A minibinder for the bacterial ribonuclease P protein, edit by edit

The starting design was a mostly helical minibinder of 64 residues, set against the protein component of bacterial ribonuclease P. All structures and outcomes here were computed, and none was measured in an experiment.

Target: MEQLDNRFPAERRLRKRRDFIKCKQMGRIIHTSHFLVFALKRDDEQVRLGVTVSRRVGGAVTRNRVKRLIREFFRTRQQQLPKGFDLSIIAKGHAGNIDLATVCSELEVLLRPEVYEKKRLKRSCSGKS

Starting binder: MIMEVKEFRNKFLKWLKENGHKYLSPEDLEKLKKSVEEDLMEGVREGPAEEAFDEFLEWLNEQQ

Modelled complex:
Amino acid sequence: MEQLDNRFPAERRLRKRRDFIKCKQMGRIIHTSHFLVFALKRDDEQVRLGVTVSRRVGGAVTRNRVKRLIREFFRTRQQQLPKGFDLSIIAKGHAGNIDLATVCSELEVLLRPEVYEKKRLKRSCSGKS
Amino acid sequence: MIMEVKEFRNKFLKWLKENGHKYLSPEDLEKLKKSVEEDLMEGVREGPAEEAFDEFLEWLNEQQ
Repeated sequence: MEQLDNRFPAERRLRKRRDFIKCKQMGRIIHTSHFLVFALKRDDEQVRLGVTVSRRVGGAVTRNRVKRLIREFFRTRQQQLPKGFDLSIIAKGHAGNIDLATVCSELEVLLRPEVYEKKRLKRSCSGKS
Repeated sequence: MIMEVKEFRNKFLKWLKENGHKYLSPEDLEKLKKSVEEDLMEGVREGPAEEAFDEFLEWLNEQQ
């Protein structure tokens, strides 16, 4: 049985409403076809995950399935995730029939450290002299 | 698409001021604006607000 050993640990879940709010006010947003991801830098090296599924996705069974798929991606990719971020993932209304392959394909961008970096100043390469 | 949430929120509020009436009653629009300032995504998860939000995202993608 893999259910107990395969779950994303509870201590790595966003649980407090204020923490979800901080992500949505001060972090970065990454937008994909089926997901909105809010990422907020932490002061430590922990990674926490919060998952919200739109009510337009379907009933409780369907929404819980989508949540499980997202958590499975994070559980299997924990070692590759940049550390020190709270992540709040929102599955958009069209995600009801999404499969694991699509979840993994869309969320792989989160494994790239550059999506978490602060903005860089634009560099002008034109017009010297 | 990647940006700072503060910039995203400000763009959404500005877009709502100019376009929100197309999707929401005045009462619902005012509720959404307050919700966005307190908890950016709370108000957009239901009903006509979700449609307005999807339209904003399409608009935003066109702006690069």

The binder's first residues paired, backbone to backbone, with the target strand running from Gly27 to His31. Its third helix lay against the target's Lys24, Phe38, Thr52 and Ile90, and its fourth brought acidic side chains to the target's Ser54 and Arg56.

The first design changed methionine 41 to glutamate, in the third helix. Honestly, the prediction looked like a wash. Methionine had rested on the target's Lys24, Phe38 and Ile90, whereas glutamate formed a salt bridge with Lys24 and a hydrogen bond to Ser88. The polar gains may have just offset the lost packing, and the edit was not kept.

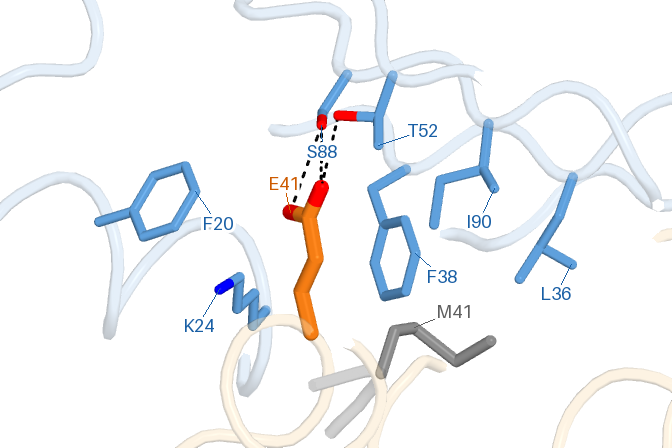
Methionine 41 to glutamate near the target's Lys24, Phe38 and Ser88, with the old side chain gray, the new orange and target residues blue. These views use one predicted model apiece and draw its polar contacts as dashes; the text follows the consensus of the predictions, so the two can differ.

The next design changed isoleucine 2 to tryptophan in the strand and leucine 57 to tryptophan in the fourth helix. Next to the starting design, it was predicted to bind equally well. Trp2 still touched the target's Ile30 but traded Val115 for Arg28. Trp57 spread over the target's His31, Thr32, Phe35, Leu36 and Lys92, where leucine had made only glancing contact. The broader coverage brought no net gain, and neither edit stayed.

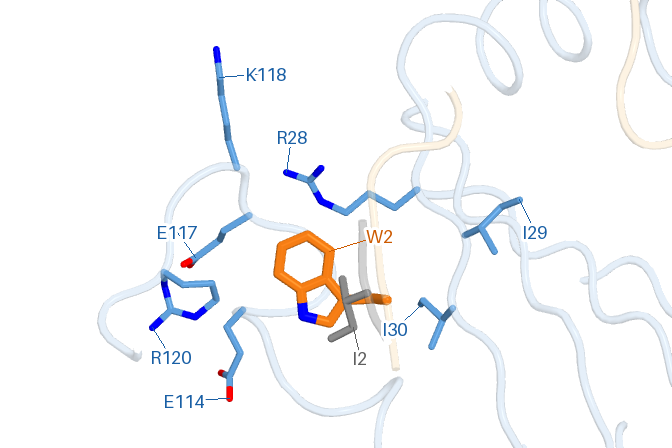
Isoleucine 2 to tryptophan, with the target's Arg28, Ile29 and Ile30.

Then came glutamate 42 to arginine and glycine 43 to alanine, both in the third helix. Predicted affinity rose, making this the best design so far. Neither new residue touched the target steadily, so the contacts do not explain the gain. Alanine favors a helix more than glycine does and may have steadied this segment, but the edits were never separated. Both were carried forward.

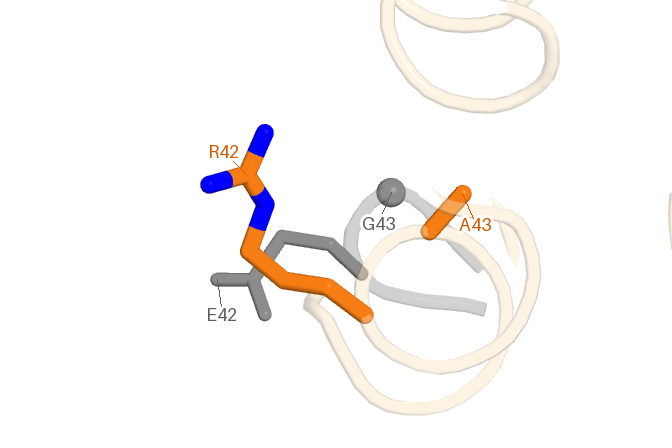
Glutamate 42 to arginine and glycine 43 to alanine, the old binder laid onto the new pose, with no target residue close enough to draw.

With that design as the baseline, aspartate 39 to asparagine left predicted affinity unchanged. This loop residue had brushed the target's Gln25 and now brushed Lys24. Its charge apparently mattered little at such a loose contact, and aspartate stayed.

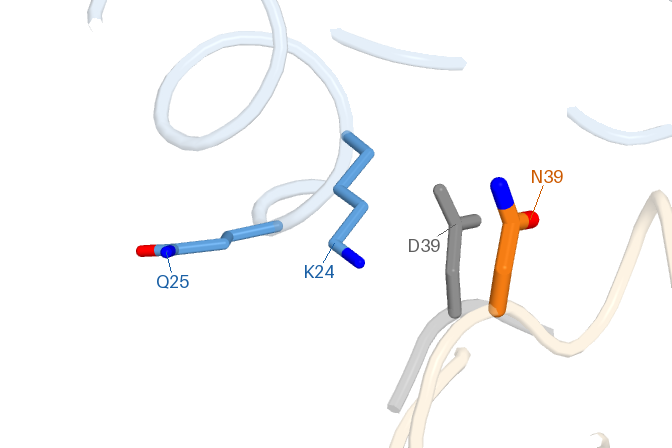
Aspartate 39 to asparagine, beside the target's Lys24 and Gln25.

With valine 5 to leucine in the first helix and glutamate 51 to aspartate in the fourth, the modelled association seemed to hold. Leu5 kept the backbone hydrogen bond to the target's Gly27 and reached Gln25 and Phe38, while leaving Arg28. Asp51 turned a faint contact with the target's Arg56 into a salt bridge, but the binder's Glu50 lost its hydrogen bond to Ser54. This looked like a reshuffling of contacts, and the pair was dropped.

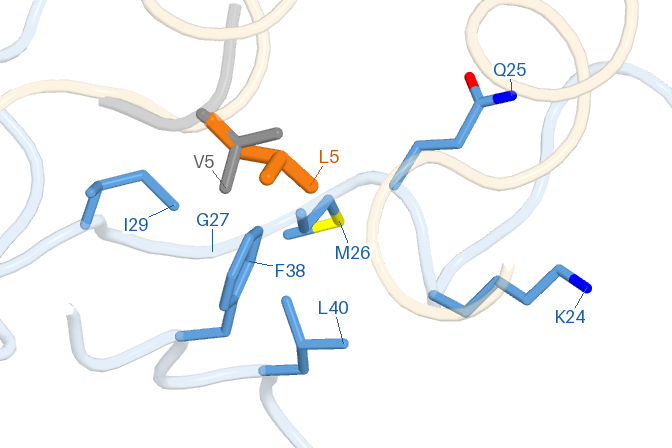
Valine 5 to leucine, among the target's Gln25, Gly27, Ile29 and Phe38.

Isoleucine 2 to tryptophan was then tried alone on the best design so far. In the prediction it looked like a step backward. Isoleucine had nestled against the target's Ile30 and Val115, while tryptophan could not be placed reliably. The large ring may fit poorly here, though the earlier design, with Trp57 and a different third helix, had tolerated it. Isoleucine stayed.

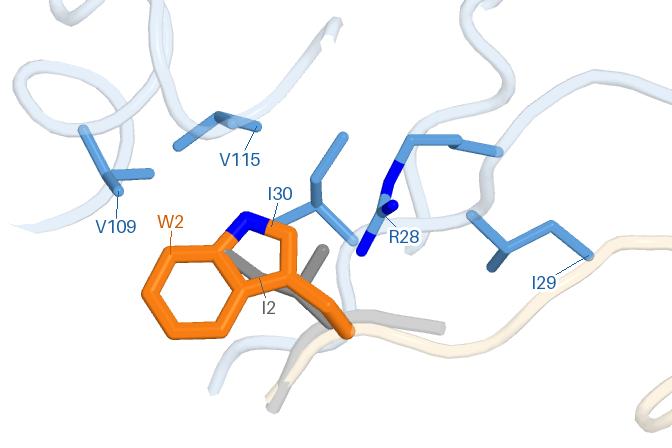
Isoleucine 2 to tryptophan, near the target's Ile30 and Val115.

Next to the best design so far, the glutamate 55 to arginine variant was predicted to bind equally well. This fourth-helix position had made no lasting contact, and the edit put a positive charge near the target's Arg56. Any repulsion seemed too weak to matter, and the edit was set aside.

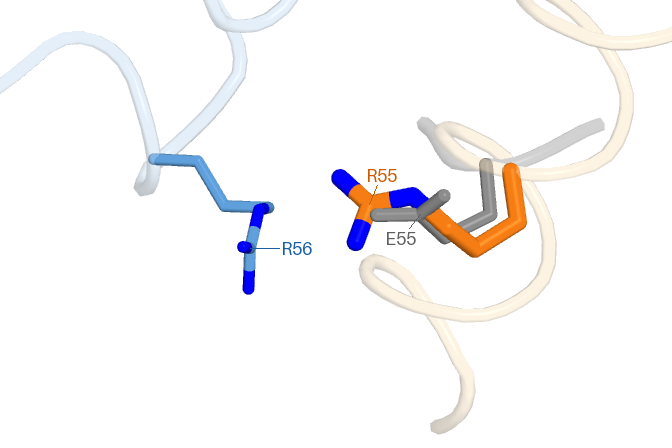
Glutamate 55 to arginine, with the target's Arg56.

For the design with methionine 3 to isoleucine and asparagine 61 to glutamine, predicted affinity rose. Ile3 preserved the backbone pairing with the target's Ile29 and added side-chain packing against it; branched residues like isoleucine also suit strands. In the fourth helix, the longer Gln61 settled against the target's His31, which asparagine had only grazed. Either edit could have helped, and both entered the best design so far.

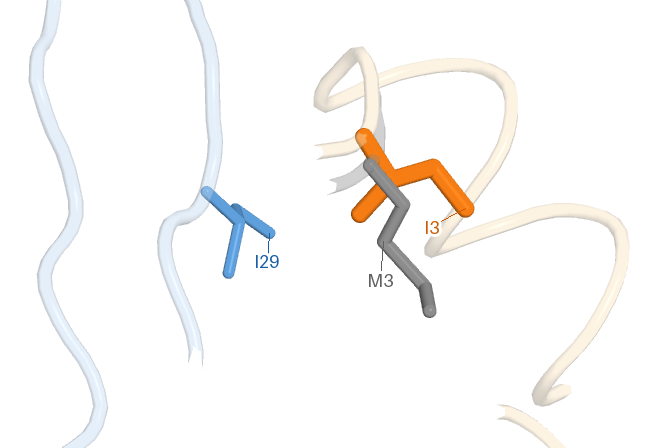
Methionine 3 to isoleucine, next to the target's Ile29.

On this new baseline, methionine 41 to glutamate raised predicted affinity greatly and was carried forward. By now methionine lay against the target's Phe38, Leu40 and Ser88. Glutamate kept all that packing and added a hydrogen bond to Ser88. In the first design the same edit had sacrificed packing, which may explain why its value depended on the rest of the binder.

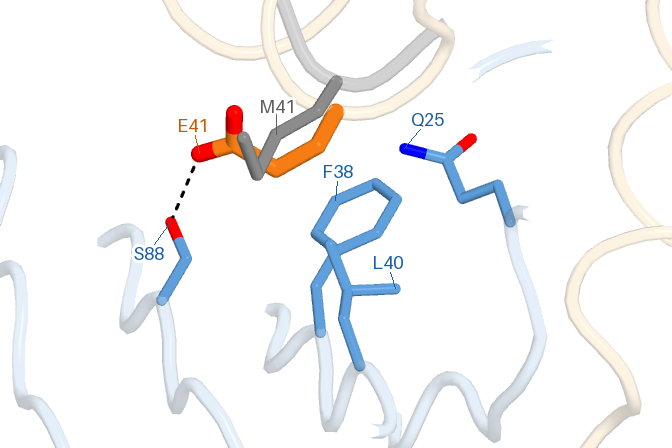
Methionine 41 to glutamate, with the target's Phe38, Leu40 and Ser88.

With methionine 1 to leucine in the strand and arginine 45 to glutamine in the third helix, the modelled association deteriorated sharply. Leu1 held the target's His31 as methionine had, and Gln45 kept arginine's contact with Thr52 while adding Ile90. Those contacts do not account for the fall. Losing arginine's charge or reach was one possibility, and neither edit was kept.

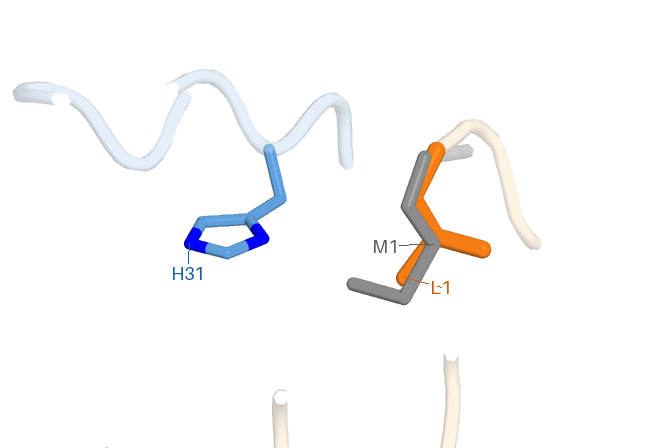
Methionine 1 to leucine, beside the target's His31.

Glutamate 4 to alanine, in the strand, looked like a wash in the prediction. Glutamate had leaned on the target's Arg28 and Lys118, forming a salt bridge with the former, whereas alanine hardly reached Gly27 and Arg28. The bridge seemed dispensable, as exposed ones often are, although glutamate was retained.

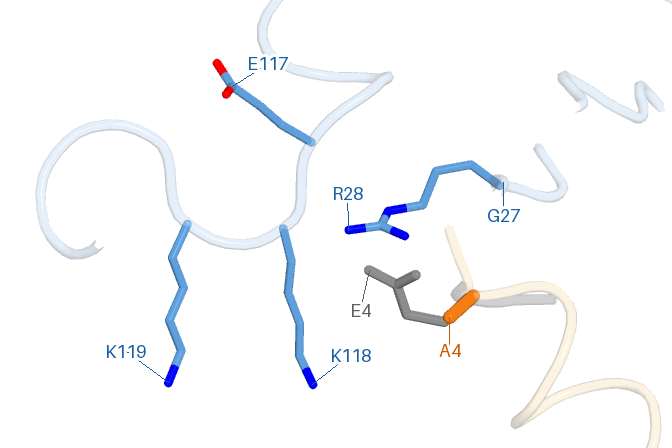
Glutamate 4 to alanine, with the target's Gly27, Arg28 and Lys118.

Next to the best design so far, the design with glutamate 41 to valine and leucine 57 to methionine was predicted to bind worse. Met57 touched the target's His31 just as leucine had. Val41 still packed against the target's Phe38 and Leu40 but could not hydrogen bond to Ser88, the likelier cause. Both edits were dropped.

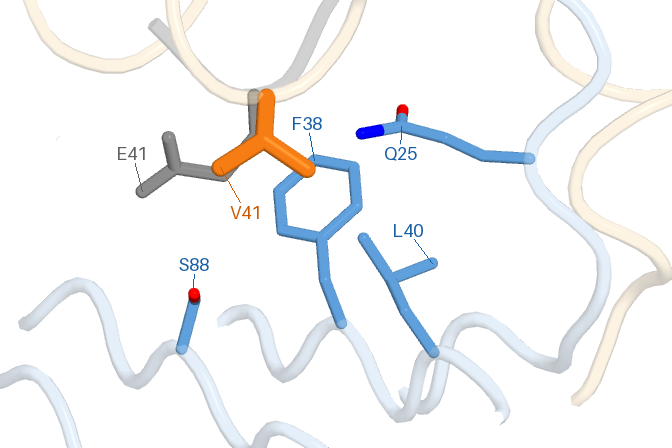
Glutamate 41 to valine, near the target's Phe38, Leu40 and Ser88.

For the design with glutamate 41 to alanine and arginine 42 to tyrosine, predicted affinity fell steeply. Ala41 reached only the target's Phe38, and Tyr42, like arginine, found no stable partner. The binder also lost the contacts of Arg45 with the target's Thr52 and of Glu50 with Arg56. Shrinking residue 41 may have unsettled this region, though tyrosine could share the blame. Neither edit stayed.

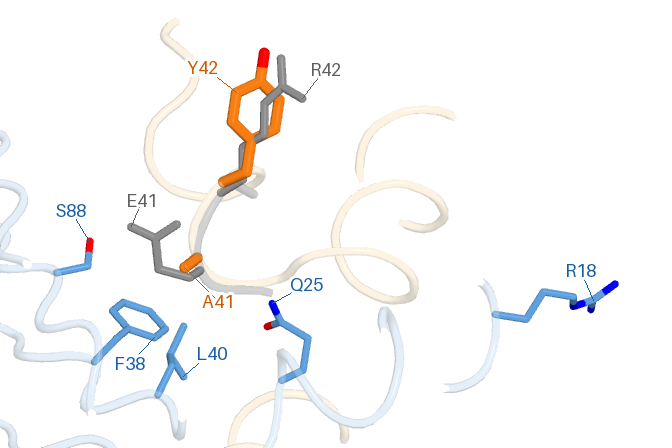
Glutamate 41 to alanine and arginine 42 to tyrosine, with the target's Arg18, Phe38, Leu40 and Ser88.

Against the same baseline, isoleucine 3 to valine with arginine 45 to asparagine lowered predicted affinity greatly. Val3 preserved both kinds of contact with the target's Ile29. The short Asn45 left the target's Thr52 and only skimmed Ser54, Arg56 and Ile90, while the binder's Glu50 lost its bond to Ser54. That pointed toward position 45 without isolating it, and the pair was discarded.

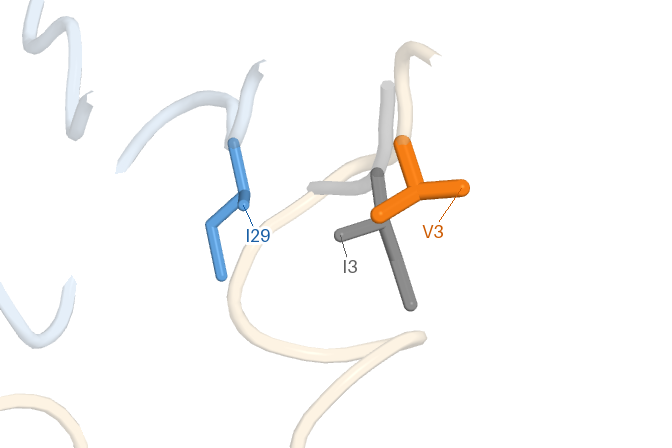
Isoleucine 3 to valine, against the target's Ile29.

With glutamine 61 to aspartate, the modelled association seemed to hold. Packing against the target's His31 gave way to a hydrogen bond with it, apparently an even exchange. Glutamine stayed.

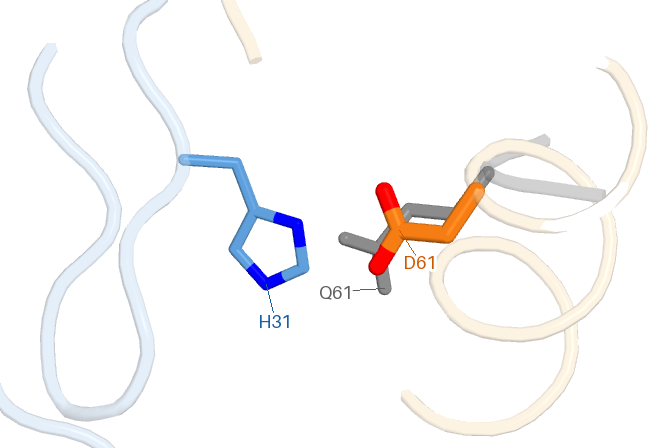
Glutamine 61 to aspartate, beside the target's His31.

Arginine 45 to isoleucine was, honestly, a large predicted step backward and was not kept. The side chain moved from the target's Thr52 to Ile90, and the binder's Glu50 lost its salt bridge with Arg56. This lone edit showed that position 45 mattered. Since glutamine had touched Thr52 in a design that also fared badly, arginine probably supplied more than that contact, perhaps through its length or charge.

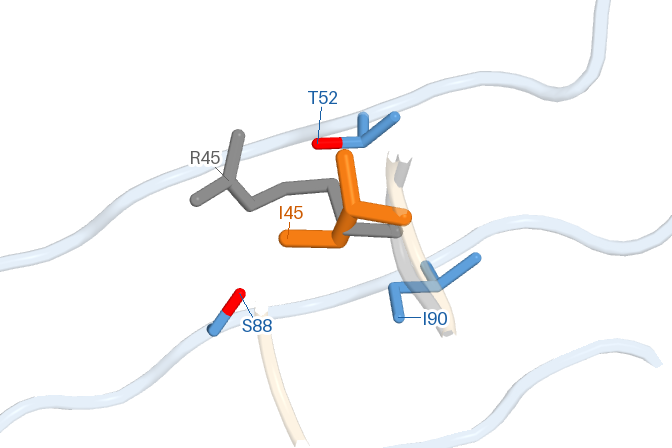
Arginine 45 to isoleucine, among the target's Thr52, Ser88 and Ile90.

Next to the best design so far, the design with glutamate 4 to glutamine and glutamate 50 to methionine was predicted to bind worse. Gln4 lost the salt bridge to the target's Arg28. Met50 packed against the target's Ser54 and Ile90, giving up glutamate's hydrogen bond to Ser54 and salt bridge to Arg56. The binder shifted, and its Asp54 also lost Arg56. Because alanine had been tolerated at position 4, the edit at 50 was the likelier cause. Neither was kept.

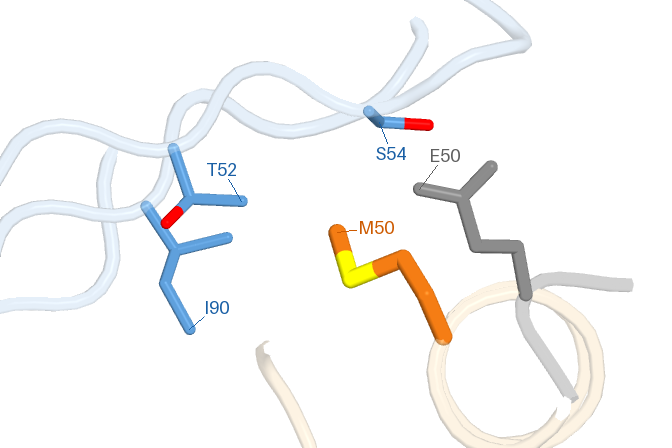
Glutamate 50 to methionine, the old binder laid onto the new pose, with the target's Thr52, Ser54 and Ile90.

The best design overall carried Ile3, Glu41, Arg42, Ala43 and Gln61. It was predicted to bind far better than the start, with a confidently modelled interface.

Final binder: MIIEVKEFRNKFLKWLKENGHKYLSPEDLEKLKKSVEEDLERAVREGPAEEAFDEFLEWLQEQQ

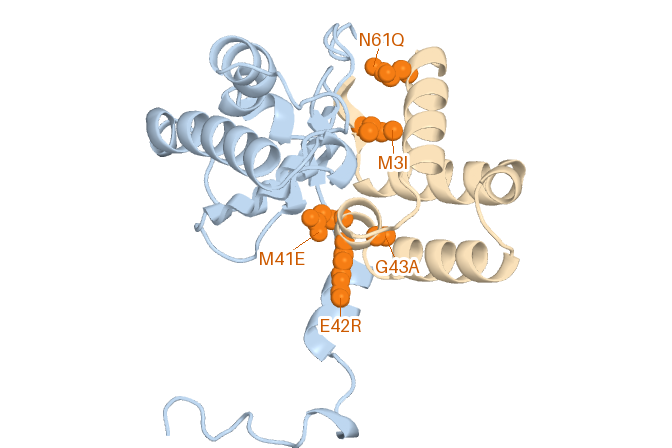
The final complex, with the target pale blue, the binder pale orange and the side chains that differ from the start as orange spheres.

For this target, the predictions favored a binder strand paired along the target's Gly27 to His31, with isoleucine rather than tryptophan at binder position 2 and a branched hydrophobic residue at 3 against Ile29. In the third helix they favored glutamate at 41, lying across the target's Phe38 and Leu40 and bonding to Ser88, and arginine at 45 beside Thr52. Arg42 and Ala43 helped as a pair without steady contact. In the fourth helix, the acidic Glu50 and Asp54 suited the target's Arg56. Binder positions 4, 39, 55 and 61 allowed some freedom. The predictions argued against small hydrophobic residues at 41, replacing Arg45, and trading the charge at 50 for hydrophobic packing.